Designing a minibinder for an SRPBCC domain-containing protein from Streptomycetaceae

Target sequence: MTKPLRYTVTIAASPKQVWDTLTTSEGTKATLFGCLIESSFAVGSRVDFVGYGPDGERIVQVYGDIEVFDPLKEFTYVQHPGAAHNEKHAETSCRMAHRLTPRGDSTELELTVDQWSDGNPAYEHAASSYPESDYLKGIKAQAETLAS

Starting binder, 94 residues: MNVEEVEEYLDELIELLEEADEDEKQAIFYVDYEIRKLIKKLKDDDKPLLEFVKEMKEVFNTIFADFGSYNKKDIKEFRKIIKEFKKELKENFE

A model of the two together, with the target as the first chain:
Amino acid sequence: MTKPLRYTVTIAASPKQVWDTLTTSEGTKATLFGCLIESSFAVGSRVDFVGYGPDGERIVQVYGDIEVFDPLKEFTYVQHPGAAHNEKHAETSCRMAHRLTPRGDSTELELTVDQWSDGNPAYEHAASSYPESDYLKGIKAQAETLAS
Amino acid sequence: MNVEEVEEYLDELIELLEEADEDEKQAIFYVDYEIRKLIKKLKDDDKPLLEFVKEMKEVFNTIFADFGSYNKKDIKEFRKIIKEFKKELKENFE
Repeated sequence: MTKPLRYTVTIAASPKQVWDTLTTSEGTKATLFGCLIESSFAVGSRVDFVGYGPDGERIVQVYGDIEVFDPLKEFTYVQHPGAAHNEKHAETSCRMAHRLTPRGDSTELELTVDQWSDGNPAYEHAASSYPESDYLKGIKAQAETLAS
Repeated sequence: MNVEEVEEYLDELIELLEEADEDEKQAIFYVDYEIRKLIKKLKDDDKPLLEFVKEMKEVFNTIFADFGSYNKKDIKEFRKIIKEFKKELKENFE
């Protein structure tokens, strides 16, 4: 039985600096394997995390279906592996909920990962290293670079 | 494409992962890209070798299933995994 995984980190940056780390390609390149982020950011629209190979082939590495886009407060999407990485990508999912709370000169970022699809291999991988997250550490580092 | 050429590809992947900084997150993406490129180069008439490389890709795919918990330990794990695949390649396709 899967269960929600919840991560919290305090970041010495403004909510905008954390938000930009989550929602711009400068931020996603630093935190998500060099991927660019492509989206209209409309609720119900898709967000794509895109890589380019050495010969320029565009690959959607991961995609999401946006459930919440509340600037400076919440970015939530249902995440799938890209078709290049899983033939059953449409049935393989979890929900990524990023929530920001101002804390004086800092921002508290909470990531909740839940609604795991049945047999999603990502759950066992994530659970084995929980509560550690290099993703959250990367977001903190990049946002704090923007603040300096 | 033959076994010796696949071995050369695996050597390149091992070198790339051994040279990657612990913080260089793109290395995993580039290894994945090269494995996908290798699969495209292997044709149906190379089927046993193609299936071998596809098995390696399946093991590697776990990273793309989990962006929310990636850690530096996974890079070291993939270095080890590819070295094990190289050994299996030599044993099974001599």

All structures and changes in binding described here are computed, and none has been checked by measurement.

1. Design Y33F+F64L alters two aromatic residues of the binder. Y33 touches target P54 and hydrogen-bonds to D55, while F64 lies against target Q61 and H85. The interaction is predicted to be essentially unaffected. No reliable pose emerges, so the new contacts are unknown, and the starting binder remains the current lead.

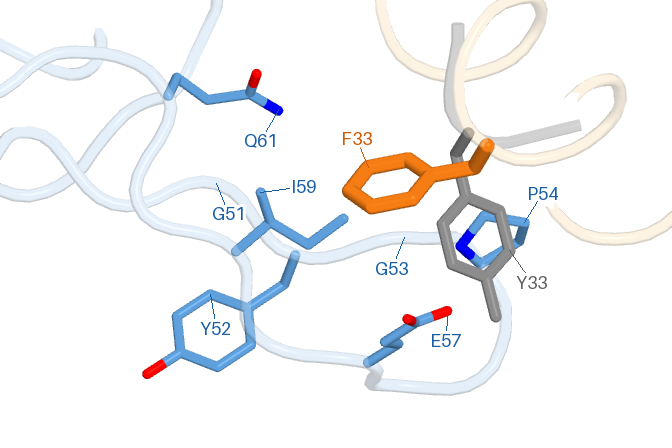
Binder swap Y33F near target P54, E57 and I59, with the old side chain gray, the new one orange and target residues blue. Throughout, dashed lines are the polar contacts of just the one model drawn; the text goes by what most predictions agree on, which may be fewer bonds.

2. Design D66E+F67K changes the binder loop after helix 3. D66 meets target A122, H125 and A126, and F67 rests on target L32, F33 and V62. The predicted call: worse. The pose is uncertain, but a charged lysine plausibly suits that hydrophobic patch poorly. The longer E66 may also contribute.

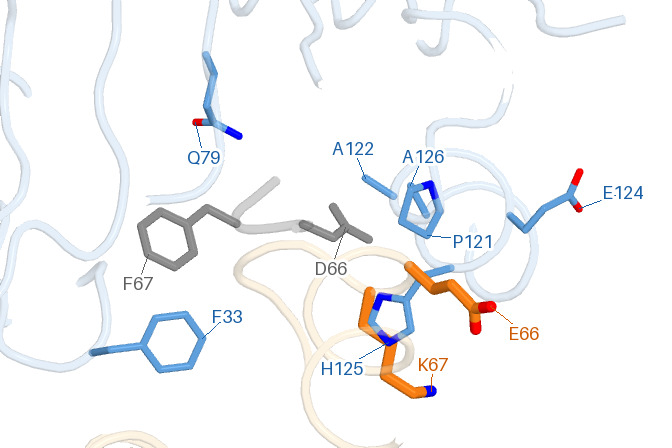
D66E+F67K laid onto the earlier pose, near target F33, Q79, A122 and H125.

3. Design F64N+F67S puts small polar groups in place of the binder rings that touch target Q61 and H85, and L32, F33 and V62, respectively. With both swaps present, the binder's hold is expected to loosen. No dependable pose is available, though the loss of nonpolar surface is a likely cause.

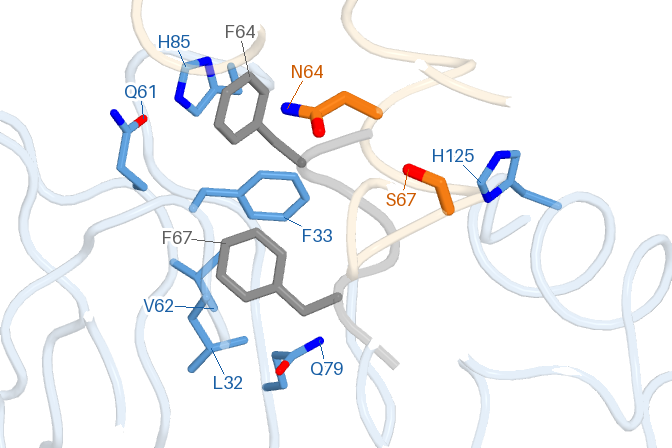
F64N+F67S laid onto the earlier pose, near target L32, F33, Q61, V62 and H85.

4. Design F67W+S69I enlarges binder F67, on the same hydrophobic patch, and S69, which touches target A126. This mutant should, by prediction, bind about as the current lead does. The pose shifts: W67 keeps target F33 and V62, and I69 reaches M96, V113 and Y135. A larger ring seems tolerable in this pairing, but neither swap is kept.

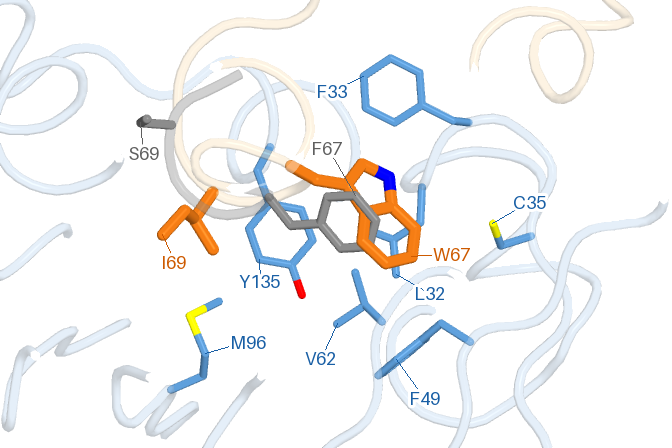
F67W+S69I among target L32, F33, V62, M96 and Y135.

5. Design F64L alone replaces the helix 3 ring that contacts target Q61 and H85. The modelled interaction benefits, and this becomes the current lead. L64 touches only H85, which also gains contacts from binder D32 and K57. A smaller hydrophobic side chain may let its neighbours settle around the histidine. In design 1, Y33F may have cancelled this gain.

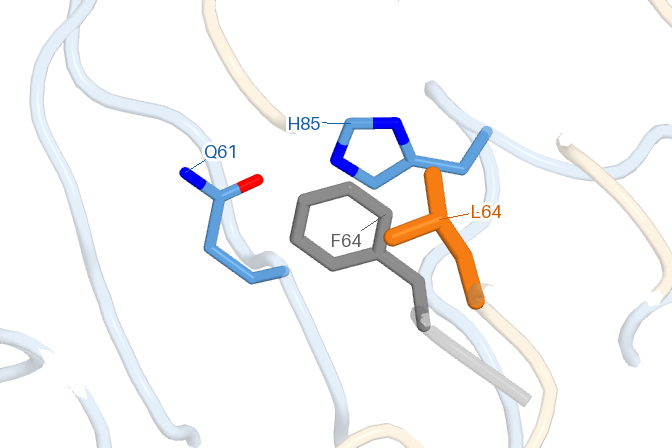
F64L beside target Q61 and H85.

6. Design Y30K+A65V changes binder Y30, which lies on target G53 and P54, and A65, which grazes a cluster including target P81, T92 and P121. The computed call: worse. Without a trustworthy pose, lost ring packing and crowding by the branched valine are both possible explanations.

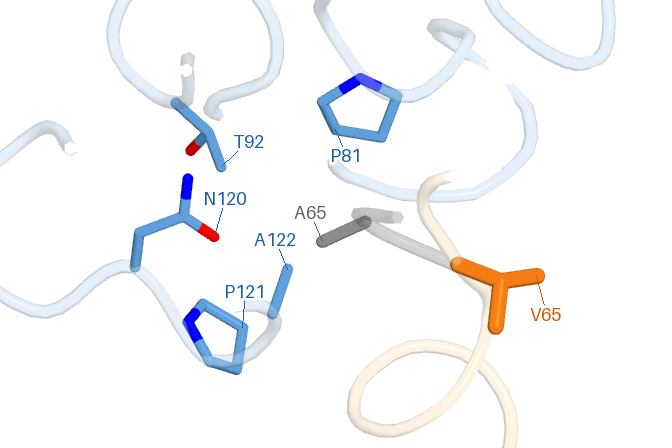
A65V near target P81, T92, N120, P121 and A122.

7. Design D23L changes a binder loop residue that makes no lasting contact with the target. With this swap, the predicted hold loosens greatly. The pose is unresolved, and contacts do not explain the result. One possibility is that the aspartate stabilizes the start of the binder's helix 2.

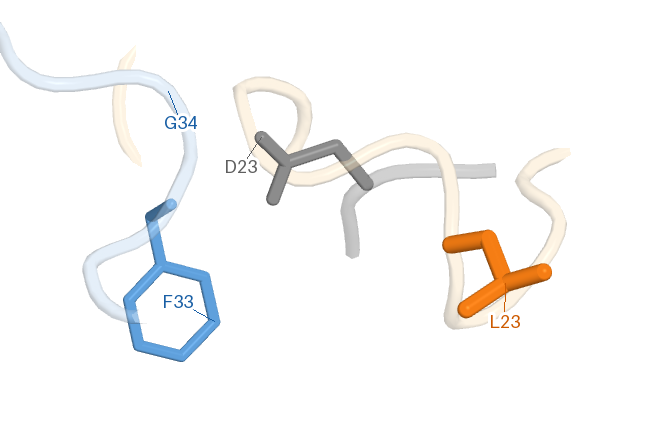
D23L near target F33 and G34.

8. Design T62V+D74T alters binder T62, which touches target P121, and D74, which hydrogen-bonds to target H125. The mutant is expected to bind less avidly than the current lead. The pose shifts, V62 only brushes P121, and T74 loses touch with the target. The missing H125 bond may matter, although the swaps are not tested separately.

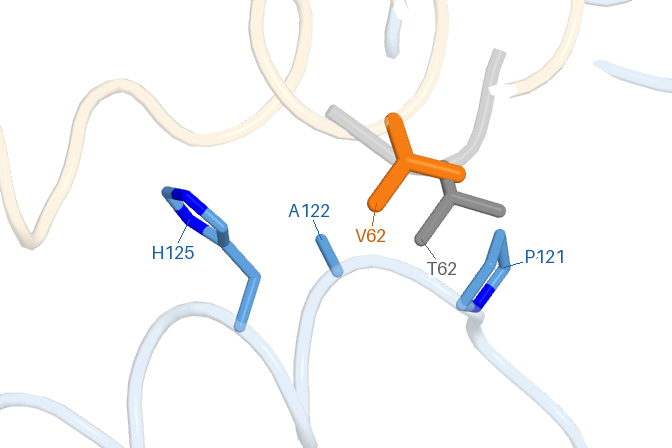
T62V near target P121, A122 and H125.

9. Design R36Y+T62P changes binder R36, which touches target A84 and bonds to its backbone, along with T62 beside target P121. The predicted interaction benefits, and both swaps enter the current lead. Y36 stays against A84 and P62 against P121. Binder Y33 and K57 now also engage A84, and binder K37 forms a salt bridge with target E57. The gain may come from this rearrangement, but neither swap can be credited alone.

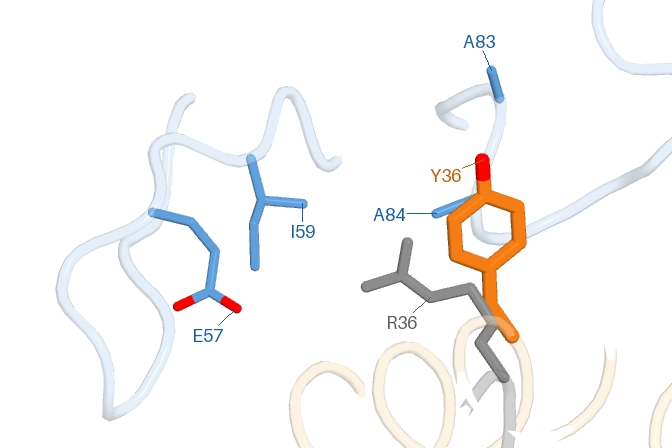
R36Y near target E57, I59, A83 and A84.

10. Design K54R changes a binder helix 3 lysine with no persistent target contact. The predicted call: no real difference. R54 forms a salt bridge with target E87, but such pairs often gain little when water competes for both charges. The swap is not kept.

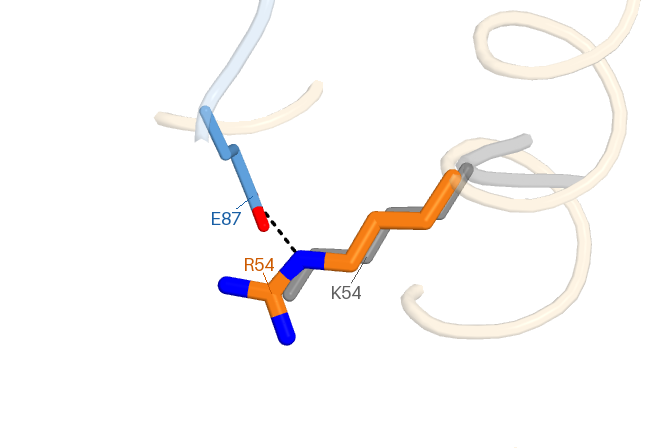
K54R beside target E87.

11. Design K57Q+F67I alters binder K57, bonded to the backbone of target A84, and F67, now touching target L32, F33, F49, V62 and Q79. With this pair, the hold is expected to loosen. Q57 preserves the bond, whereas I67 keeps only L32 and V62, and the binder's salt bridge to target E57 disappears. Isoleucine probably fills the patch less well than a ring, though K57Q may share responsibility.

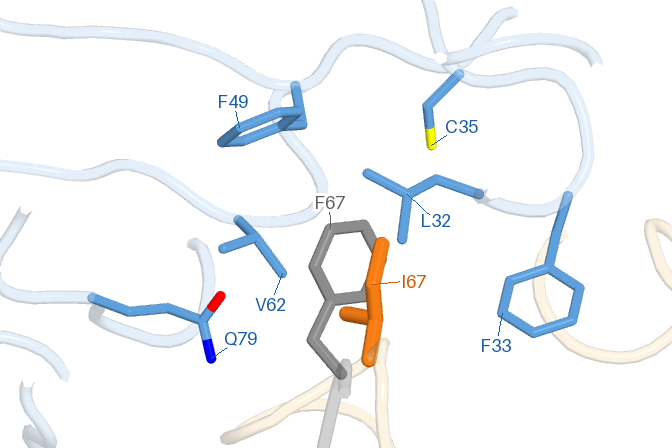
F67I among target L32, F33, F49, V62 and Q79.

12. Design D66N removes the charge from a binder loop residue resting on target A122 and A126. Its predicted binding matches the current lead's fairly closely. N66 moves against target W116 and Y130 and hydrogen-bonds to the latter. The charge therefore seems dispensable, but D66 stays.

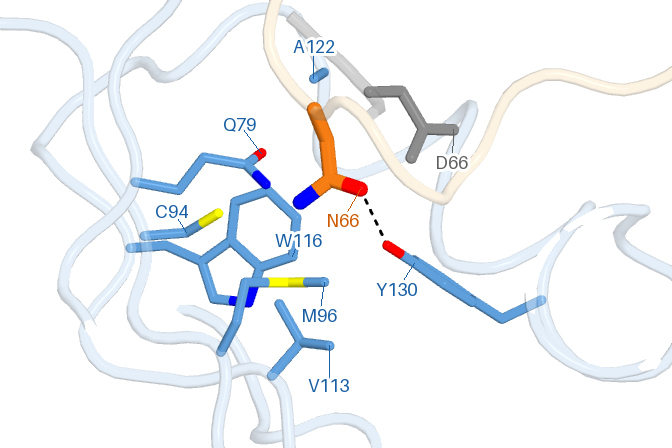
D66N near target Q79, W116, A122 and Y130.

13. Design Y70I replaces a binder loop tyrosine lying against target F33. The computed interaction benefits, making this the current lead. I70 still touches F33, while the backbones of binder F67 and S69 gain hydrogen bonds to target Q79 and S129, and binder N71 meets target D134. The more compact side chain may let the whole loop seat more closely.

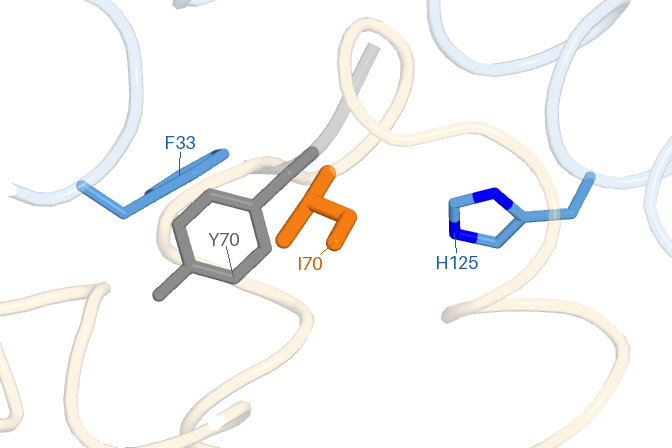
Y70I near target F33 and H125.

14. Design K57I replaces the binder lysine that now hydrogen-bonds to the backbone of target A84 and H85. The predicted call: much worse. I57 makes no stable contact, and binder F67 loses its bond to target Q79. Lysine and glutamine can donate hydrogen bonds to backbone carbonyls through their side chains, whereas isoleucine cannot, which likely explains the loss.

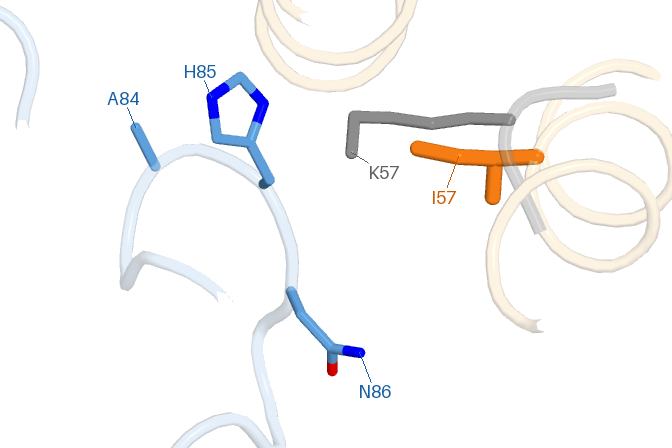
K57I near target A84, H85 and N86.

15. Design A65Y+D66Y puts two large rings side by side. Binder A65 skims target P81, T92 and P121, while D66 now bonds to target Q79 and Y130 and touches C94 and W116. With both swaps, the modelled hold loosens sharply. Y65 bonds to target N86 and Y66 reaches M96 and V113, but the bonds made by D66 vanish, as do those from binder F67 and S69. The extra bulk probably displaces the loop.

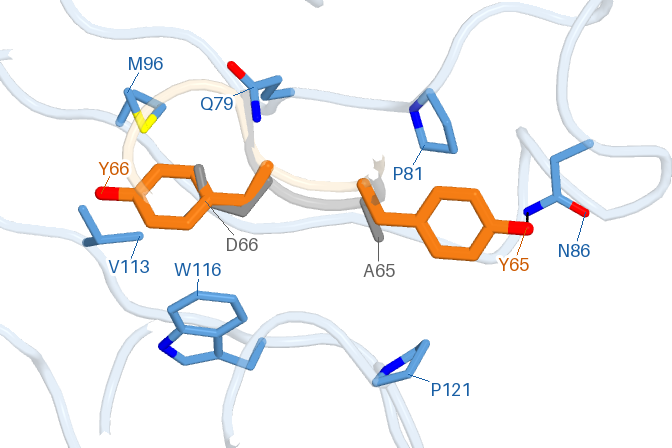
A65Y+D66Y among target Q79, P81, N86, M96 and W116.

16. Design N71K changes a binder loop residue that hydrogen-bonds to target S129 and D134. The mutant is predicted to bind about as avidly as the current lead. K71 merely rests against S129, so the asparagine's bonds appear to contribute little overall. The swap is not kept.

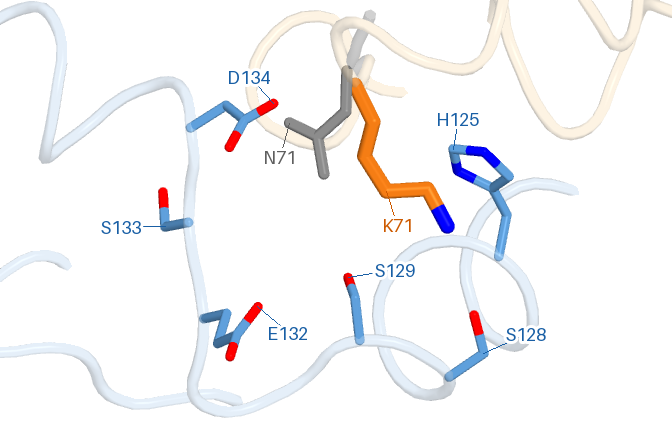
N71K near target S129, S133 and D134.

17. Design K25Y+A65L alters binder K25, which touches target F33 and forms a salt bridge with D134, and the lightly contacting A65. The predicted interaction suffers. Y25 trades the salt bridge for a hydrogen bond, and L65 presses on target P81, T92, P121 and A122. Every enlargement of position 65 accompanies a predicted loss, suggesting limited room, although each comes with a second swap.

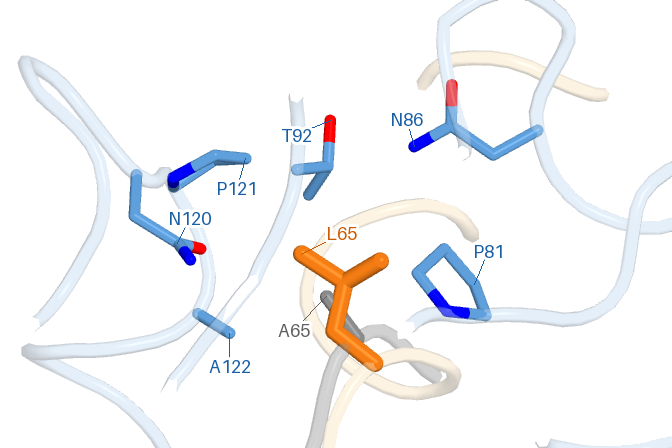
A65L among target P81, T92, P121 and A122.

The best overall is design 13, which carries R36Y+T62P+F64L+Y70I. It has a confidently modelled interface and is predicted to bind far better than the starting binder.

Final sequence: MNVEEVEEYLDELIELLEEADEDEKQAIFYVDYEIYKLIKKLKDDDKPLLEFVKEMKEVFNPILADFGSINKKDIKEFRKIIKEFKKELKENFE

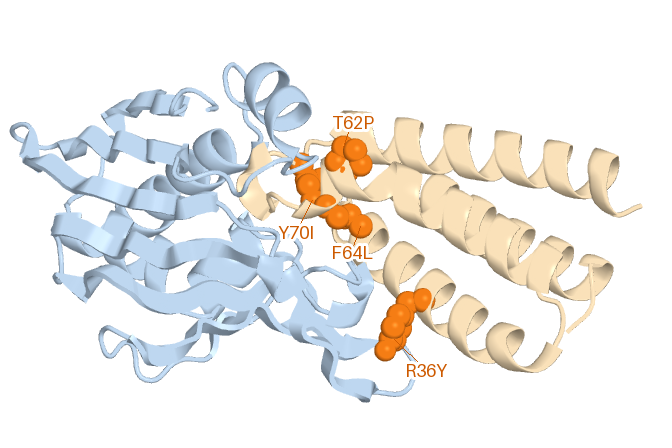
The final complex, with the target pale blue, the binder pale orange and the side chains that differ from the start shown as orange spheres.

The predictions favor a binder that covers the target's hydrophobic patch at L32, F33, F49 and V62 with an aromatic ring at binder position 67. Nearby, medium aliphatic side chains do better than rings: leucine at binder 64 and isoleucine at 70. The backbone of target A84 and H85 calls for a hydrogen-bond donor at binder 57, preferably lysine. Binder Y36 and P62 are favored as a pair, against target A84 and P121.

Polar contacts complete the modelled interface. Binder 66 suits aspartate or asparagine near target Y130, while binder K25, K37 and D74 meet target D134, E57 and H125, respectively. Binder 54 and 71 tolerate the swaps tried.

The clearest things to avoid are isoleucine at binder 57 and leucine at 23, even though D23 makes no steady target contact. Paired swaps also caution against a nonaromatic residue at 67 and added bulk at 65 or 66. Extra contacts alone do not improve predicted binding, and they seem especially costly when they disturb the binder loop's hydrogen bonds.